# Shaping a nanobody against a Planctomycetaceae protein

The target was a carboxypeptidase regulatory-like domain-containing protein from Planctomycetaceae, possibly a single domain of the full protein. Its binding site combined a stretch of strands, displaying both hydrophobic and polar side chains, with loops rich in charged residues.

Target sequence: MSIRREILLWSTVLLLPLAVGCGGTSDQPELGEVTGVVTLDGEPLADARVVFSPVEGGQSSEATTDAQGKYALVYRGEQMGAKIGEHKVFVSTFEEAVLDDFGKPTGGREELVPEQYNRSSTLTVEVKPGDNEIPLDLNS

The binder was a nanobody (VHH) of 116 residues, which began as: EVQLQASGGGLVQAGGSLRLSCAASRSNIAFYRFGWYRQAPGKQRELVASITSFGRTYYPDSVKGRFAISRDNAENTVYLQMNSLKPEDTAVYYCNTGAYWSPEFWGQGTQVTVSS

Backbone model:
């Protein structure tokens, strides 16, 4: 084996410790990717907040539905998905108004989702390894 | 029931900065609005920052441009970054939270003291 090739491999060997160092992130949870569509009474529900809260505790994942009611959960920053396991699910369209410079409320959005899917949520789902497509078919 | 713990206060020189934290437990905060309030001795408690569940913010003129509220729903925590601090910012700082379906919950205060 040529010594010149091993000199170049010394830099490559340093990359091997970085690959082994990936085991140093074993404390990060395994995530399943989660997408789906939210409907209310059969109609796509746009601009809704969706939260998956792990039943065993720990960090939740969330999304806001698009104009077609589609969502894709975010765990943290640009990390997509949710922790593997059972989640309690919350859906809400509510947003509180804020005061403008004159003390007048502006903005805000009404709650369209029954409390059984947010304040009093009983909705649970399981997130599995890999890709999860989880429709949320809500009824008023 | 949401439980709140405010922290990060301390003694700082005028012109300095502090970052307060409001850690929530027993519930996720995704649907909750948050506010930071302060109370100086002999004064009424006053709002200094608020943030909606969607991240819209409000500041009174006394702190606008110097204070910034932010939220990290993944960490179940809300922050108050306080810059360009003045002696008149000296107070006990409190965080509170609520949603349209729940009453307000308050954390214990954290003391901020700004020396001239």

Numbering runs sequentially along each chain and follows no antibody scheme. All structures and effects on binding were a prediction model's estimates, presumably reasonable but never measured.

At the start, the binder's first complementarity-determining region, CDR1, lay against target strand residues R49, V51, F90 and S92. CDR2 faced target R49 and the segment from E95 to L99, while CDR3 reached target F94, E111, N118 and R119. Each variant was made from, and compared with, the best design up to that point, called the current lead.

## The large side chains of CDR1 and CDR2

The first replacement, R56V, removed a CDR2 arginine that formed a salt bridge with target E95, hydrogen-bonded to the backbone of E96 and rested against V98. Given R56V, the model expected greatly diminished binding. It could not place the binder with confidence, so no new contacts could be read. A short, uncharged valine presumably had no means of replacing the arginine's polar bonds.

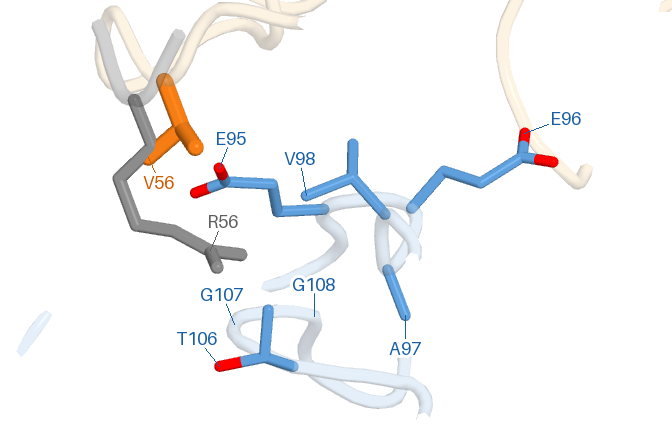
R56V near target E95, E96 and V98, with the old side chain in gray, the new one in orange and target residues in blue. Dashes in these pictures mark polar contacts in a single prediction; the text goes by what most predictions agree on, which may be fewer bonds.

In CDR1, F31V replaced a phenylalanine that lay against target R49, V51, F90 and S92. This variant was predicted to be a far worse binder than the current lead, and no reliable complex emerged. Valine is also hydrophobic, which suggested that this patch needed the reach and flat shape of the ring as well.

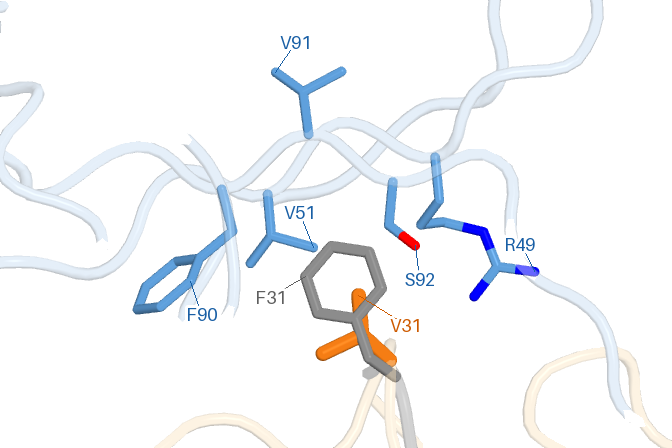
F31V beside target R49, V51, F90 and S92.

F54W enlarged a CDR2 ring that touched target R49, E95 and R109. The replacement was a predicted gain for binding, and the variant became the current lead. Tryptophan kept those neighbours, reached target D47 and T64, and hydrogen-bonded to the backbone of F94. Its broader ring and its NH donor probably explained the gain, which came even though binder R33 lost a salt bridge with target E96.

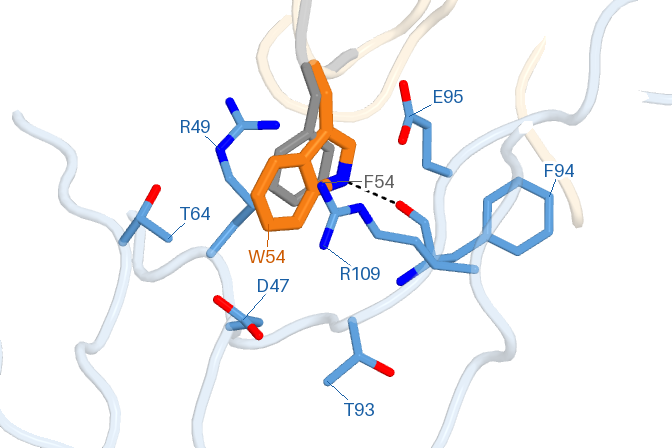
F54W among target D47, R49, T64, F94, E95 and R109.

F31Y added a hydroxyl to the CDR1 ring that covered target R49, V51, F90 and S92. Benchmarked against the current lead, the variant ranked far lower for predicted binding. Tyrosine still touched V51 and F90 but lost R49 and S92. Elsewhere, binder N28 gained hydrogen bonds to target S53 and S60, and binder W54 met target T93. The hydroxyl probably fitted poorly and shifted the loop, at a cost the added contacts did not repay.

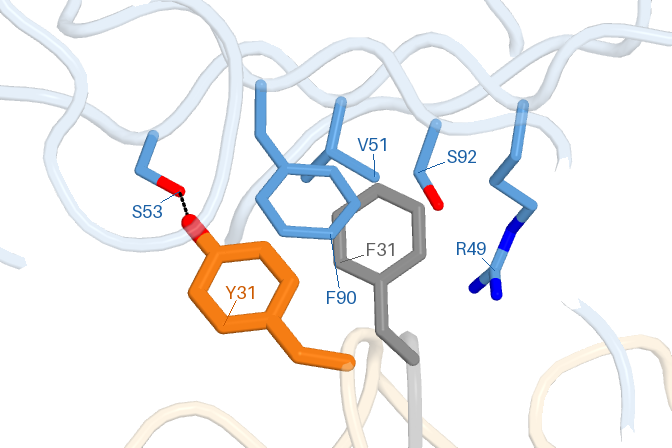
F31Y with target R49, V51, S53, F90 and S92.

W54E put an acid in place of the CDR2 tryptophan, which contacted target D47, R49, T64, E95, R109 and the F94 backbone. With W54E, the model expected much weaker binding and gave no trustworthy arrangement of the two chains. Although the two arginines might have welcomed a glutamate, two acids lay nearby too. The site seemed to prefer a broad aromatic surface, as both phenylalanine and tryptophan had offered.

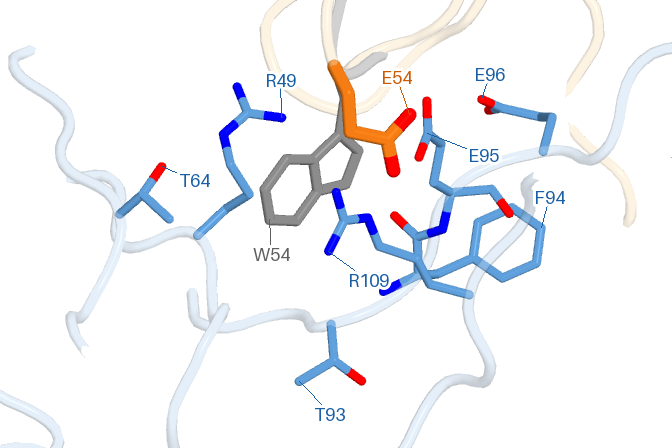
W54E overlaid on the earlier design's pose, near target R49, T64, F94, E95 and R109.

## Around the target's acidic loop

T52N changed a CDR2 threonine that touched and hydrogen-bonded to target E95. The variant was modelled as a better binder than the current lead and took its place, now carrying both W54 and N52. Asparagine kept the bond to E95, added one to the backbone of target E96, and settled against E96 and V98. Its amide extends farther than threonine's hydroxyl, which likely let it engage more of the loop.

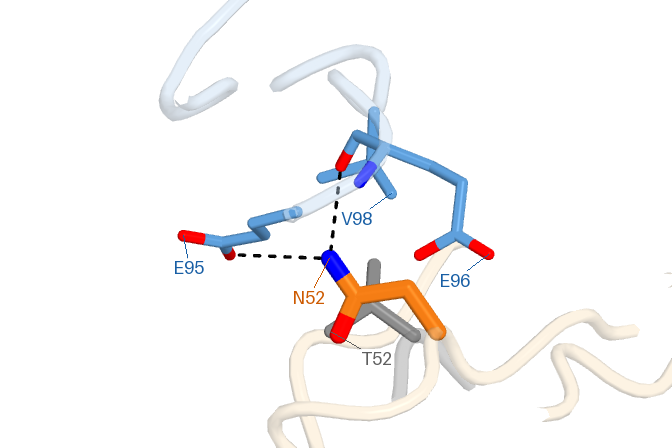
T52N facing target E95, E96 and V98.

In CDR3, Y100F removed the hydroxyl from a tyrosine that leaned on target F94 and E111. The replacement was about binding-neutral in the prediction, so the current lead kept its tyrosine. Phenylalanine touched the same residues, suggesting that the hydroxyl contributed little here.

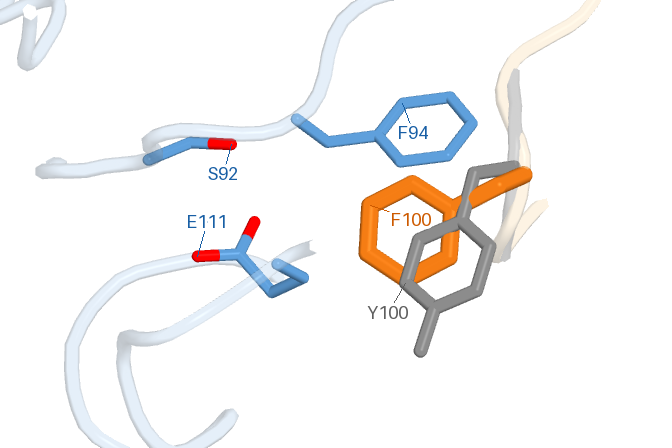
Y100F next to target S92, F94 and E111.

N52S shortened the CDR2 asparagine that bonded to target E95 and the E96 backbone and touched V98. Set against the current lead, this variant ranked much lower for computed binding. Serine touched and hydrogen-bonded to E95 alone, as threonine had. The shorter side chains apparently could not span the distance to E96 and V98.

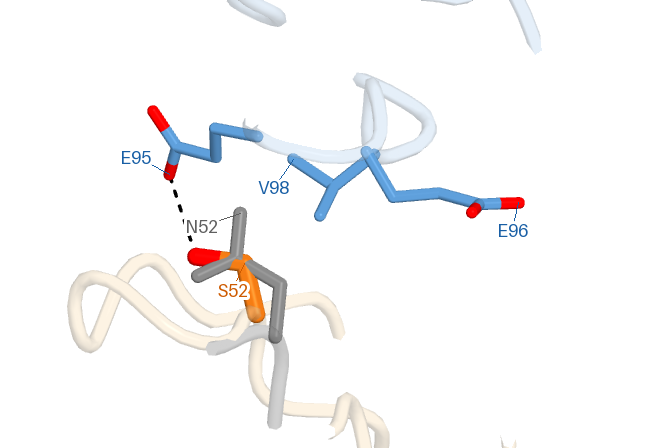
N52S with target E95, E96 and V98.

N52K exchanged the same asparagine, with its links to target E95, E96 and V98, for a positively charged residue. Given this replacement, the model expected sharply reduced binding, and the binder's position became uncertain. Opposite charge alone was evidently insufficient. Lysine was probably too long for the space and unable to reproduce the amide's hydrogen-bond geometry.

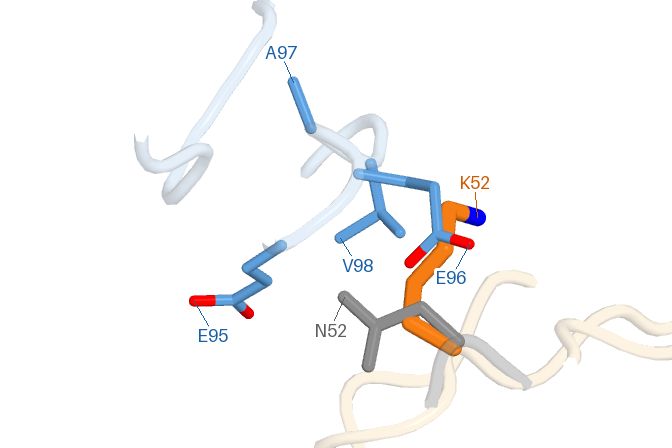
N52K superimposed on the earlier design's pose, beside target E95, E96, A97 and V98.

Next along CDR2, S53Y replaced a binder serine that hydrogen-bonded to target E96 and, through its backbone, to R49. The variant was predicted to be a much poorer binder than the current lead. No dependable structure was available to show why, but a bulky ring may have crowded a place where the binder's backbone approached the target closely.

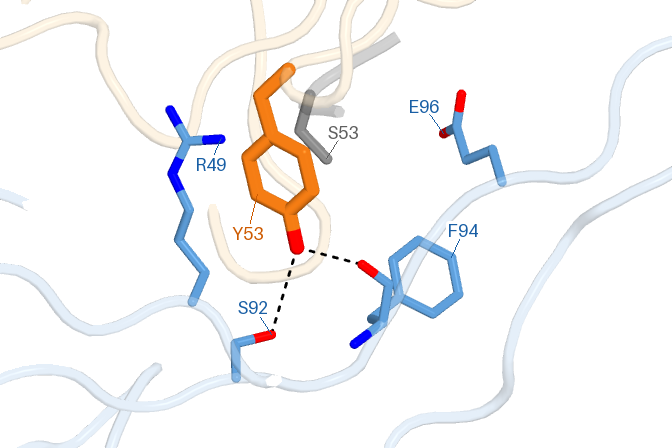
Binder S53Y near target R49, S92, F94 and E96.

R33E reversed the charge of a CDR1 arginine that still touched target E96, though no longer through a salt bridge. It was a loss for predicted binding. The glutamate stayed against E96, bringing like charges together. Repulsion was the likely cause, and it seemed to outweigh new hydrogen bonds from binder N28 to target S60 and from the backbone of binder A74 to target Q59.

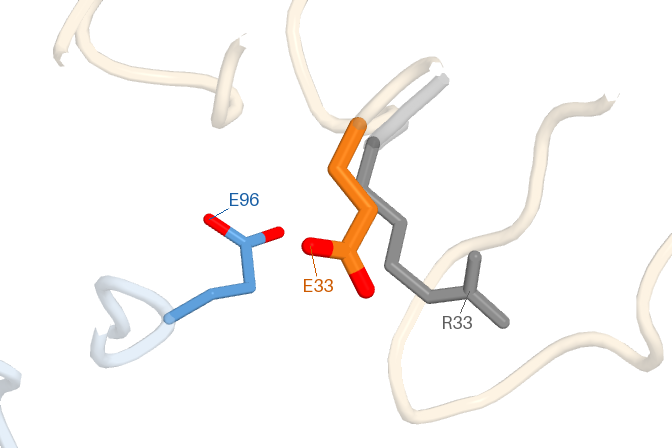
R33E opposite target E96.

## CDR1 on the strands, and the other binding loops

One variant combined S27D, N28F and Y100F. In CDR1, S27 had no consistent partner and N28 only grazed target V51, S53 and S60, while Y100 in CDR3 lay against target F94 and E111. Compared with the current lead, the variant ranked higher for predicted binding, and all three replacements were carried forward.

The backbone of binder D27 hydrogen-bonded to target S60, and binder F28 covered target V51, S53 and F90. Binder F100 kept the tyrosine's contacts, and binder F31 now also reached target V91. Because Y100F alone had been neutral, the gain probably arose in CDR1, perhaps from fuller burial of the hydrophobic patch. This variant could not separate the contributions of D27 and F28.

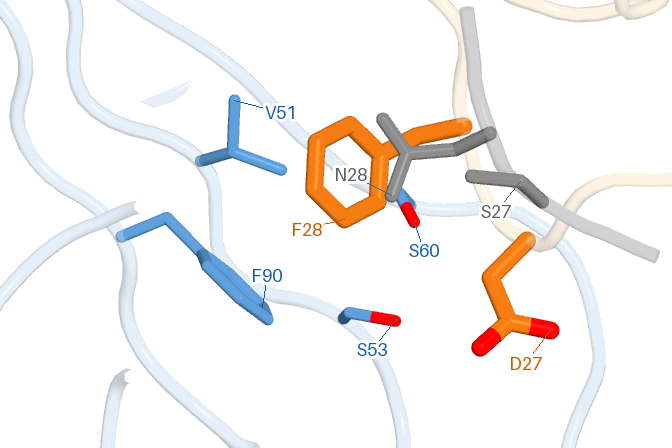
N28F and S27D with target V51, S53, S60 and F90.

F31A left only a methyl group where the CDR1 ring had met target R49, V51, F90, V91 and S92. For F31A, the model expected greatly weakened binding and found no convincing placement. As with valine, lost packing was the likely reason, and the nearby binder F28 apparently could not compensate.

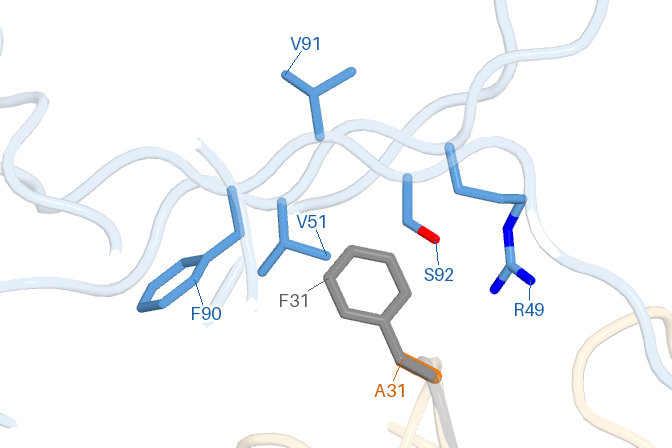
F31A overlaid on the earlier design's pose, with target R49, V51, F90, V91 and S92.

D27E, F28Y and S53F were made together. Binder D27 had bonded through its backbone to target S60, and binder F28 had covered target V51, S53 and F90. The binder's own S53, in CDR2, had hydrogen-bonded to target R49 and E96. The variant was computed to be a far worse binder than the current lead, with no well-defined complex. A ring at binder position 53 was a plausible cause, given S53Y, but the other replacements could also have contributed.

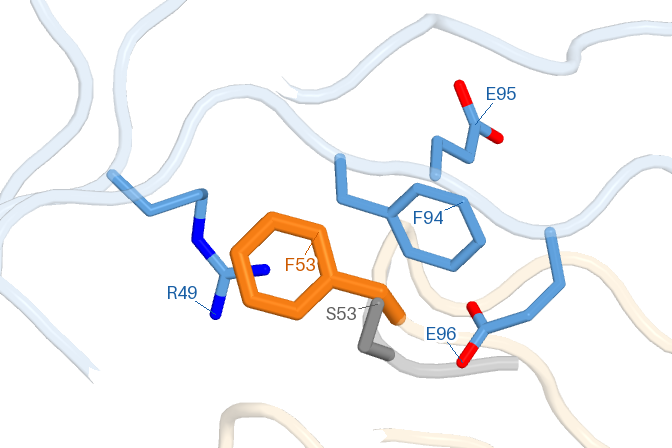
Binder S53F laid onto the earlier design's pose, near target R49, F94, E95 and E96.

Another variant joined F31L, S53W and R56K. These altered the CDR1 ring on the patch around target V51 and F90, the CDR2 serine bonded to target R49 and E96, and the CDR2 arginine that paired with target E95 and touched V98. The combination was a large predicted loss for binding, and its contacts could not be assigned reliably. Bulk at position 53 was again a suspect, so the result could not show whether leucine or lysine would have been tolerated alone.

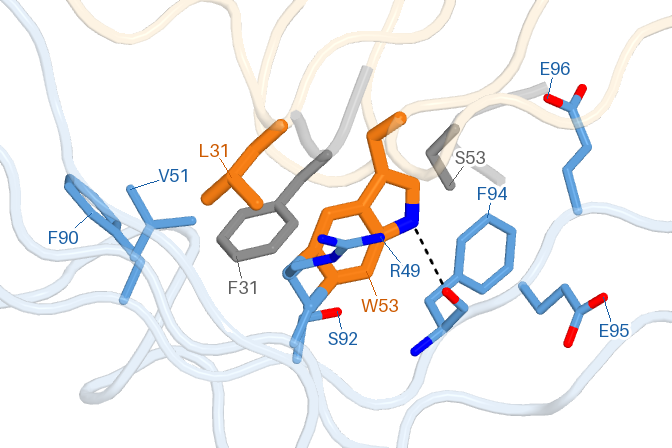
F31L and S53W among target R49, V51, F90, S92, F94, E95 and E96.

F28L substituted a branched aliphatic side chain for the CDR1 ring on target V51, S53 and F90. Benchmarked against the current lead, the variant ranked lower for modelled binding and was not kept. Leucine retained V51 and F90 but missed target S53, and binder F31 lost its contact with target V91. This suggested that the ring at position 28 mattered in its own right, both covering the strands and helping to seat F31.

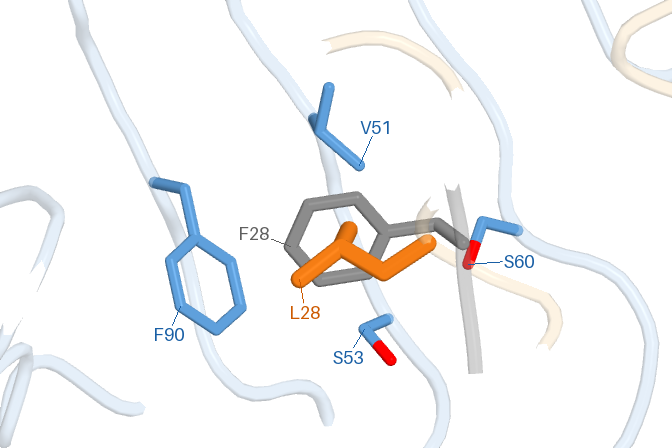
F28L beside target V51, S53, S60 and F90.

## The interface as a whole

The best design overall carried S27D, N28F, T52N, F54W and Y100F. It ranked far above the starting nanobody for predicted binding, and its interface was modelled with confidence.

Final sequence: EVQLQASGGGLVQAGGSLRLSCAASRDFIAFYRFGWYRQAPGKQRELVASINSWGRTYYPDSVKGRFAISRDNAENTVYLQMNSLKPEDTAVYYCNTGAFWSPEFWGQGTQVTVSS

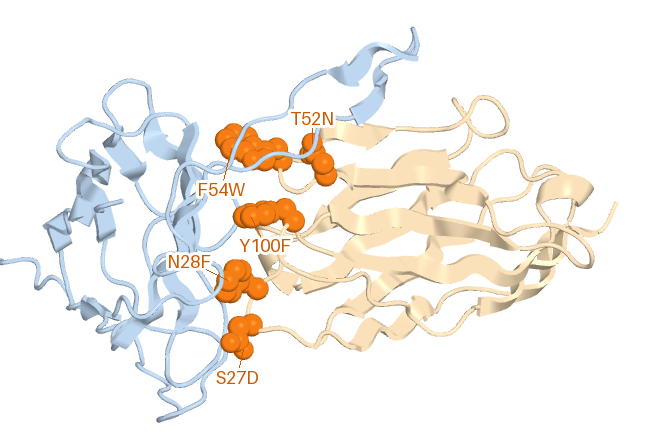
The final complex, with the target in pale blue, the binder in pale orange and side chains that differ from the start as orange spheres.

On the target's hydrophobic patch around V51 and F90, the predictions favored phenylalanine at binder positions 28 and 31. Smaller side chains fared worse at both, as did tyrosine at 31. Along the target's acidic loop, they favored a binder asparagine at 52 for its hydrogen bonds, a small serine at 53, a broad tryptophan at 54, and an arginine at 56 to pair with target E95.

Binder position 100 accepted either tyrosine or phenylalanine, and D27 was never tested alone. Other contacts persisted without being probed, including binder W101 against target N118 and R119, and the framework salt bridges from K64 to target D101 and from E75 to target R76.

The predictions argued against a hydroxyl side chain or lysine at binder position 52, an aromatic ring at 53, glutamate at 33 or 54, and valine at 56. Overall, they favored a binder that laid flat, nonpolar rings on the target's hydrophobic patch and met its acidic loop with hydrogen-bond donors of suitable length.